# Fitting a nanobody to a CENP-V/GFA domain-containing protein

A phenylalanine on a loop was the landmark of this site on the CENP-V/GFA domain-containing protein from Sistotremastrum: all three binding loops (CDRs) of the starting nanobody touched it. None of these binders was made or assayed, so every structure and outcome here was computed.

Target sequence: MSTPAAAEPASQTYKGHCHCGKFAYEFKHPSLDEYKAMTCNCSICSRKAYVHSKFLPVDDITFTSGSREELSKYIWKNGVVHHLFCPVDGCAVGAYVAPQNAMSINLNNVEDIDIAKVDKFMNNGKDS

Starting nanobody: QVQLVESGGGLVQAGGSLRLSCTASGRTEYVQFMAWFRQAPGKERDRVSAINDDGRIIWYHDSVKGRFTISRDNAKNTVYLQMNSLKPEDTAVYYCAADLGFGYDYDDFVDYWGQGTQVTVSS

Co-folded model of the target and the binder:
């Protein structure tokens, strides 16, 4: 349940990739000009330097190079959270949540956006 | 900063139905998931169901699949849990929760809790 009861921002297609280019993907997401992205101060999220997209069903993400199954994963929270990253360059791609079959995309890997202008908020994960 | 108010609990015979409601207020723009948890006497609090902000990601604990339905009304900033075919094992205090993070990490990422509403299912 997000804050506004109003209509959602218009969606558009975003493209992301790891630095080496082995993994590339596309996804639809509400306009990042109007989306507050989550960052988290918990130890794993801060080390990965995530700026999280909204949580997306995995079928909303289409790999155009490589596949989600080929990503390396660090399994956390008794199998619940898989942190996915490129095995070649270590770029953090996103956080997958197995019970929901959905994941966030690390927005730092997204093309043609100014990440500094994306509105962000900090989730306080280290005190939980 | 986020307040959650549950309603709809009560006493019901086995096989009956109840509908729980949770209305969120305050700084709700950061809430990515709303969830229902329950805690039976002497047991740990367990996640029952969750729904994300646009309703496209929904999760149910196996023990309630097919009997419980989570839904939301964004105009009222309210999430519902329709509980059908209730069993005595469903007896618990039901809590509404708001999660700014991954939306299913047990208590680690639940940021806000309601006060709870009692559901009692008698045979």
């Amino acid at each position: 349940m997000s804050t506004p009861a109003a209509a959602e921002p218009a969606s558009q297609t975003y493209k992301g990739h790891c630095h080496c280019g082995k993994f590339a993907y596309e996804f639809k997401h509400p306009s990042l000009d109007e989306y507050k992205a989550m960052t988290c101060n918990c130890s794993i999220c801060s080390r990965k330097a995530y700026v999280h997209s909204k949580f997306l069903p995995v079928d909303d993400i289409t790999f155009t190079s490589g596949s989600r199954e080929e990503l390396s994963k660090y399994i956390w929270k008794n199998g619940v959270v898989h942190h996915l990253f490129c095995p070649v360059d270590g770029c953090a791609v996103g956080a997958y949540v197995a019970p929901q079959n959905a994941m966030s995309i690390n927005l730092n890997n997204v093309e043609d956006i100014d990440i500094a202008k994306v509105d962000k908020f900090m989730n306080n994960g280290k005190d939980s | 900063q986020v307040q959650l108010v549950e309603s709809g609990g009560g006493l019901v015979q086995a096989g009956g139905s109840l509908r729980l409601s949770c209305t969120a207020s305050g700084r709700t723009e950061y809430v990515q998931f709303m969830a229902w948890f329950r805690q039976a006497p002497g047991k740990e609090r367990d996640r029952v169901s969750a729904i994300n902000d646009d309703g496209r990601i929904i999760w149910y604990h196996d023990s309630v699949k097919g009997r419980f339905t989570i839904s939301r009304d964004n105009a009222k900033n309210t999430v519902y849990l329709q509980m059908n075919s209730l069993k005595p094992e469903d007896t618990a205090v039901y809590y509404c929760a708001a999660d700014l993070g991954f939306g299913y990490d047990y208590d680690d990422f639940v940021d806000y809790w309601g006060q709870g509403t009692q559901v009692t299912v008698s045979s």

Numbering runs sequentially along each chain, without an antibody scheme. At the start, binder F33, I57, F102 and Y104 surrounded that phenylalanine, target F55. Nearby, binder D53 and D54 formed salt bridges with target K54, and binder R56 paired with target D60. Each variant was built on the best design so far, called the working design, and compared with it.

## CDR3 and the centre of the site

L100A improved predicted target engagement relative to the starting design. The binder's leucine had only grazed target M38, F121 and N123, whereas alanine settled against F121. Binder Q32 also gained contact with target K54 and a hydrogen bond to the backbone of target F55. The smaller side chain may have let the neighbouring loops seat more closely. L100A was carried forward.

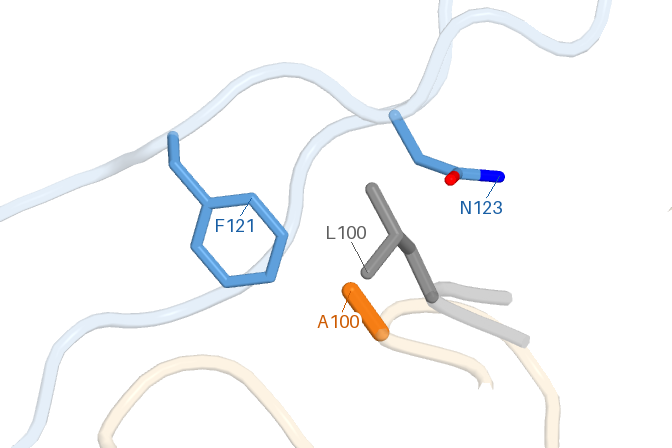
L100A beside target F121 and N123, with the old side chain gray, the new one orange and target residues blue. Here and below, any dashes link polar atoms that lie close in one sampled model; the text counts only contacts that most of the models share.

Predicted binding by the F102L variant resembled that of the working design. Binder F102 had rested against target M38, H52, F55 and A95. Leucine kept M38 and F55, while the nanobody shifted and brought its R27 near the similarly charged target K36. Leucine apparently supplied enough nonpolar surface to stand in for the ring, but it was not adopted.

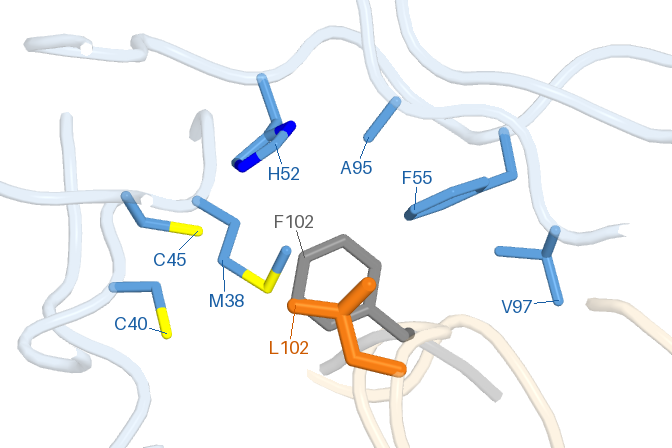
F102L among target M38, H52, F55 and A95.

For E29Y+I57F+F102Y, the computed outcome against the working design was a large loss. Binder E29 had scarcely reached target M1, but binder I57 had nestled among target F55, L56, P57, Q100 and A102, and binder F102 had occupied the central patch. The variant could not be placed reliably, leaving no new contacts to inspect. Crowding at position 57 or a buried hydroxyl at 102 were possible causes.

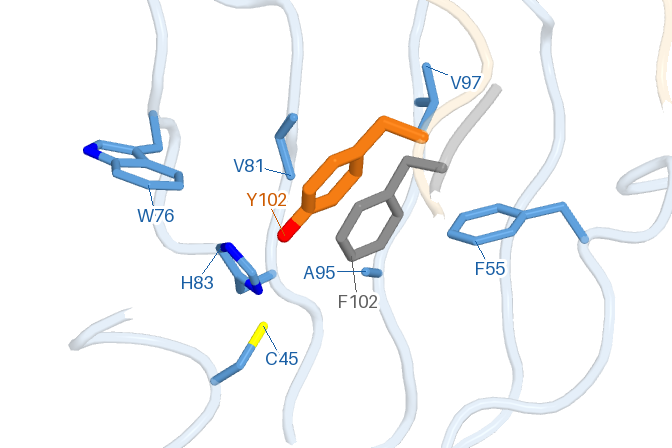
F102Y with target F55, W76, V81, H83 and V97.

F102I reduced modelled engagement relative to the working design. Of the target residues that the phenylalanine had touched, isoleucine retained only F55, and binder Q32 no longer lay against target K54. Since leucine had been tolerated, shape seemed to matter: isoleucine branches closer to the backbone and may have reached into the patch less easily. F102 stayed.

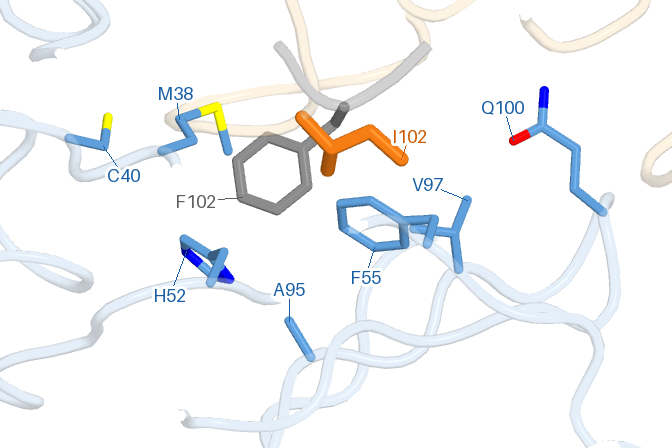
F102I among target M38, H52, F55 and A95.

## Charged positions in CDR2 and CDR3

Predicted binding by D54W+Y104I trailed that of the working design. At binder position 54, the salt bridge to target K54 gave way to tryptophan packing against target H29, P30, K54 and L56. Binder Y104 had covered target V97, P99 and Q100, but isoleucine merely brushed Q100.

The nanobody also moved, separating its I57 from target Q100 and its W59 from target P99, while its F109 traded target G125 for K77. The tryptophan's new packing apparently did not repay these losses, though neither replacement was tried alone.

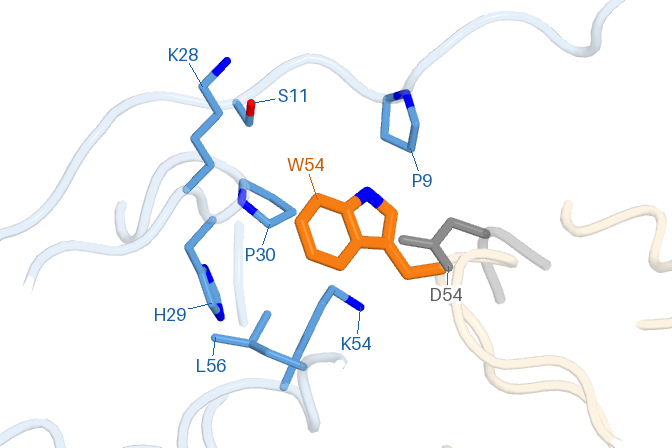
D54W near target H29, P30, K54 and L56.

With R56V, the predicted result was a large loss compared with the working design. The binder's arginine had lain along target P57 and formed a salt bridge with target D60. With valine, no dependable bound arrangement emerged. Valine lacks both the reach and the charge of arginine, which suggested that these contacts helped anchor CDR2.

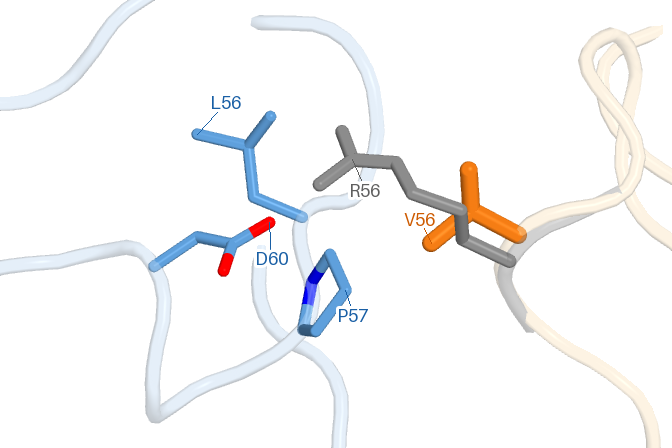
R56V beside target L56, P57 and D60.

N52D+D105I+D111Q improved computed engagement over the working design. Binder D105, paired with target K77 at the very start, had no stable partner by this stage, and isoleucine there reached the nonpolar target V80 and V97. Binder D111 had only skimmed target N123, whereas glutamine lay against it and formed a hydrogen bond. Binder position 52 lost its faint touch on target F55, and binder Y104 gave up target V97.

Matching isoleucine to valines made chemical sense, as did glutamine's longer reach, but their contributions could not be separated. All three replacements were carried forward.

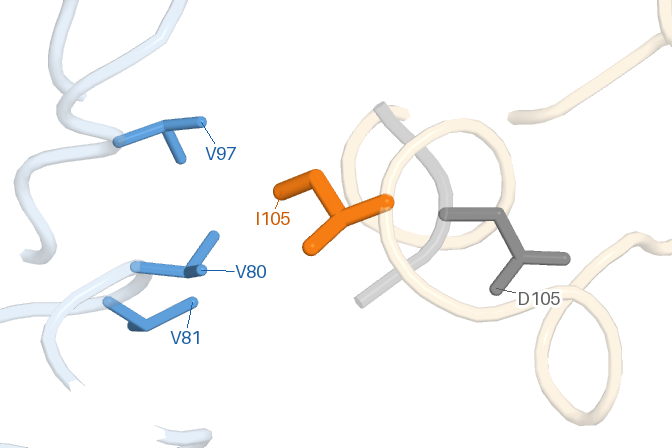
D105I with target V80, V81 and V97.

## The loops around target F55

Modelled binding by Y30F+Q32E fell behind that of the working design. Without its hydroxyl, binder residue 30 kept target K36 but lost F121. Glutamate at binder position 32 still touched target K54 and gained a hydrogen bond to target Y35, but lost the packing and backbone hydrogen bond with target F55. Binder F102 also left target A95. Unlike glutamine, a charged glutamate side chain cannot donate a hydrogen bond, which may have contributed.

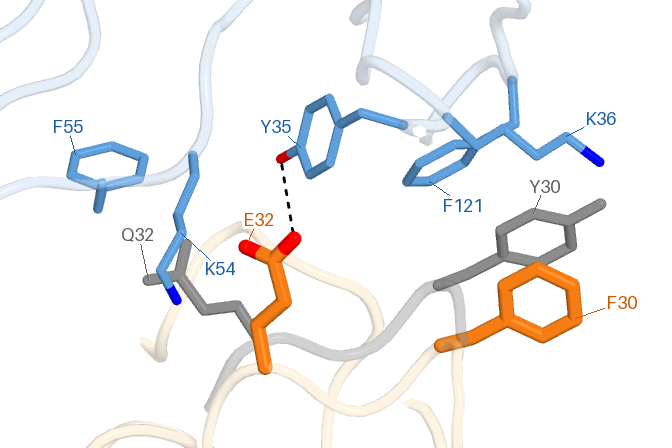
Q32E and Y30F with target Y35, K36, K54, F55 and F121.

The predicted outcome for I57H, set against the working design, was a large loss. The binder's isoleucine had fitted among target F55, L56, P57, Q100 and A102, and the histidine variant had no trustworthy placement. A flat, polar ring was probably a poor match for this largely nonpolar niche.

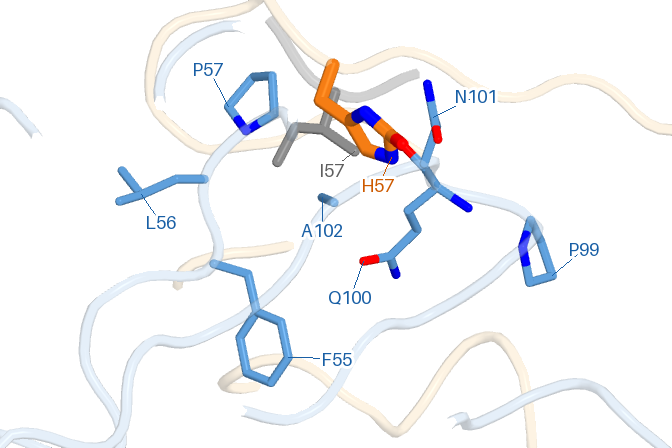
I57H among target F55, L56, P57, Q100 and A102.

I57S+F109L sharply reduced expected engagement relative to the working design. In the same niche, serine retained only target Q100. Leucine at binder position 109 kept target K77 and S128 but lost W76. Binder Q32 also stopped packing against target F55, although binder I105 picked up target P99. Emptying the niche seemed the likelier cause, given the sensitivity to I57H, but F109L could have contributed.

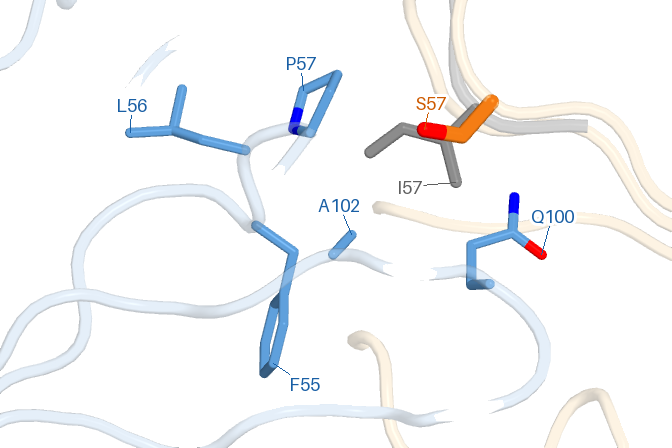
I57S with target F55, L56, P57, Q100 and A102.

Computed binding by Q32V+G101W trailed that of the working design. Valine lost the hold that binder Q32 had on target K54 and F55, including the backbone hydrogen bond. Binder G101 had hardly met the target, while tryptophan pressed against target M38, C45, H52 and F55. The nanobody shifted, and its F102 lost target H52 and A95. The new ring may therefore have competed for a surface that was already occupied.

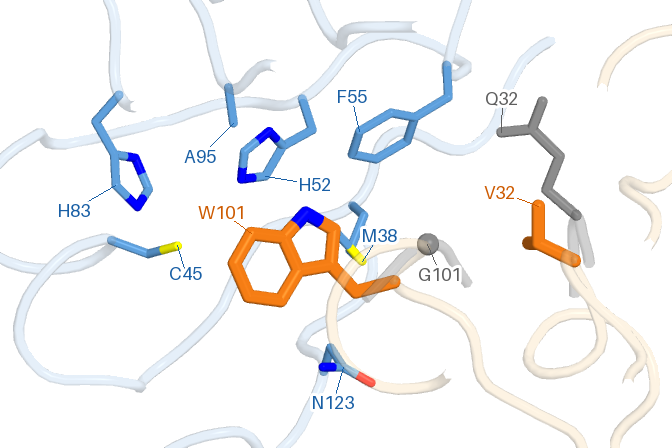
G101W and Q32V with target M38, C45, H52 and F55.

F33Y+D108S came out as a predicted loss against the working design. Binder F33 had touched target F55 and Q100, and tyrosine kept only F55. Binder F102 also lost target H52. Serine at binder position 108 preserved the aspartate's packing and backbone hydrogen bond with target S128, so the added hydroxyl at 33 was the more plausible cause, though it was not isolated.

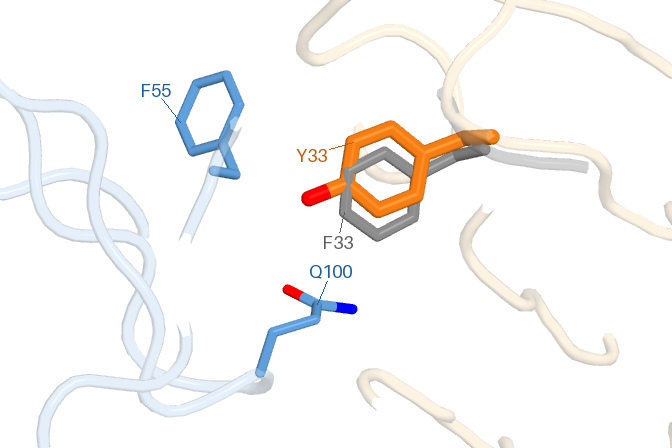
F33Y beside target F55 and Q100.

## The rim of the interface

D53E+F109H left predicted engagement comparable to that of the working design. Glutamate maintained the salt bridge from binder position 53 to target K54, suggesting that charge mattered more than length. Histidine at binder position 109 exchanged target W76, K77 and S128 for G125, so this edge seemed to allow different arrangements. Neither replacement was kept.

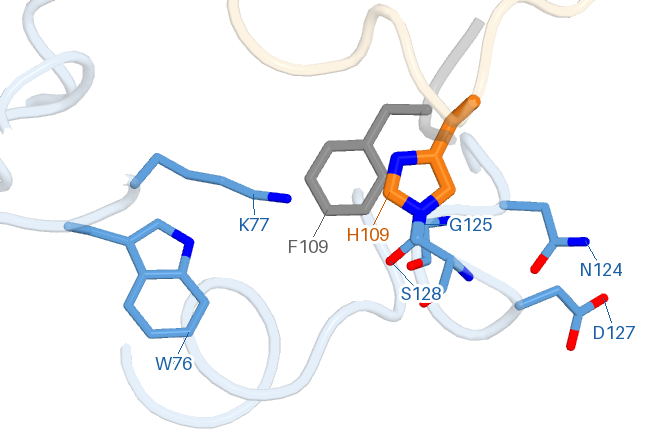
F109H near target W76, K77, G125 and S128.

Modelled binding by Y106V was similar to that of the working design. The binder's tyrosine had leaned on target K77. Valine touched target K77 and V80, and binder I105 gained target P99. An aromatic ring appeared unnecessary here, but with no clear benefit from valine, Y106 stayed.

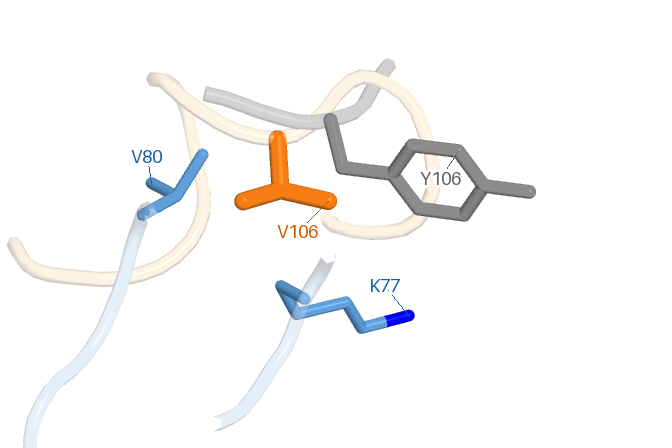
Y106V beside target K77 and V80.

For Y30H+W59G, the computed outcome relative to the working design was a large loss. Histidine retained binder Y30's contacts with target K36 and F121, whereas glycine removed binder W59's contact with target P99. The nanobody repositioned, bringing its I58 onto target Q100 and its Y106 onto target P99, while its I57 lost target P57, Q100 and A102. The tryptophan may have braced CDR2, although an effect of Y30H could not be excluded.

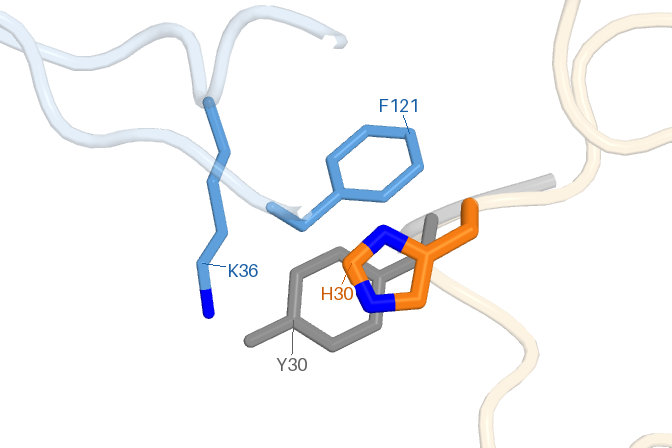
Y30H with target K36 and F121.

D99S+Y104D greatly improved predicted engagement over the working design. Binder Y104 had simply rested against target Q100, and aspartate formed a hydrogen bond with it. Binder I105 gained target P99, and binder F109 gained target C42. Binder residue 99 had no lasting target contact before or after.

A short hydrogen-bond acceptor may have suited the target glutamine while giving CDR3 room to settle, but the contacts did not fully explain the size of the gain or which replacement produced it. Both were kept.

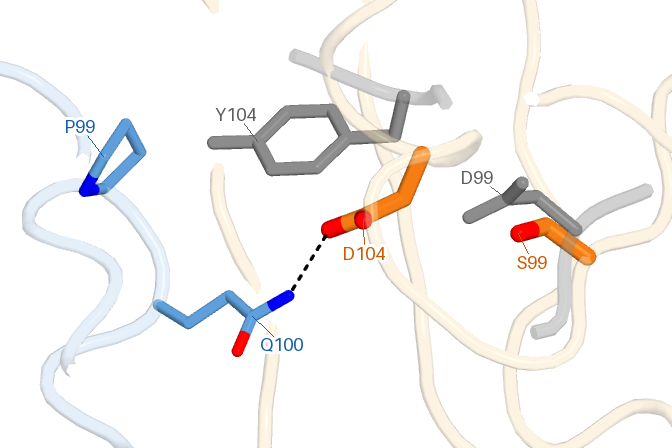
Y104D and D99S with target P99 and Q100.

## The whole interface

The best design combined N52D+D99S+L100A+Y104D+D105I+D111Q. Its predicted binding was far better than that of the start, and its interface was modelled with confidence.

Final nanobody: QVQLVESGGGLVQAGGSLRLSCTASGRTEYVQFMAWFRQAPGKERDRVSAIDDDGRIIWYHDSVKGRFTISRDNAKNTVYLQMNSLKPEDTAVYYCAASAGFGDIYDDFVQYWGQGTQVTVSS

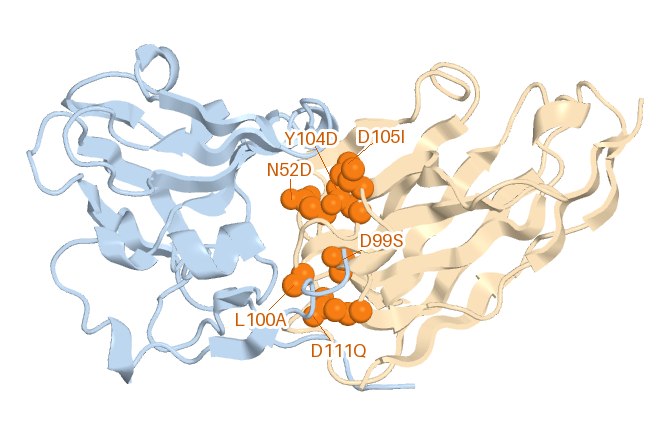
The final complex, with the target pale blue, the binder pale orange and side chains that differ from the start as orange spheres.

The predictions favored a close nonpolar fit around target F55, supplied by binder F33, I57 and F102, with leucine tolerated at 102. Around that core they favored acidic binder residues at 53 and 54 for target K54, arginine at 56 for target D60, glutamine at 32 for the backbone of target F55, and tryptophan at 59 against target P99. In CDR3 they preferred a small residue at 100, a short acceptor at 104 facing target Q100, and an aliphatic side chain at 105 against target V97. Of these preferences, only those at 56, 57, 100 and 102 rested on single replacements. Binder positions 106 and 109 appeared more forgiving.

The predictions argued against polar residues at binder position 57, isoleucine at 102, and trading the arginine at 56 for a short, neutral side chain. Less directly, they disfavored stripping away W59 or adding bulky rings at 54 and 101, where new contacts came at the expense of established ones.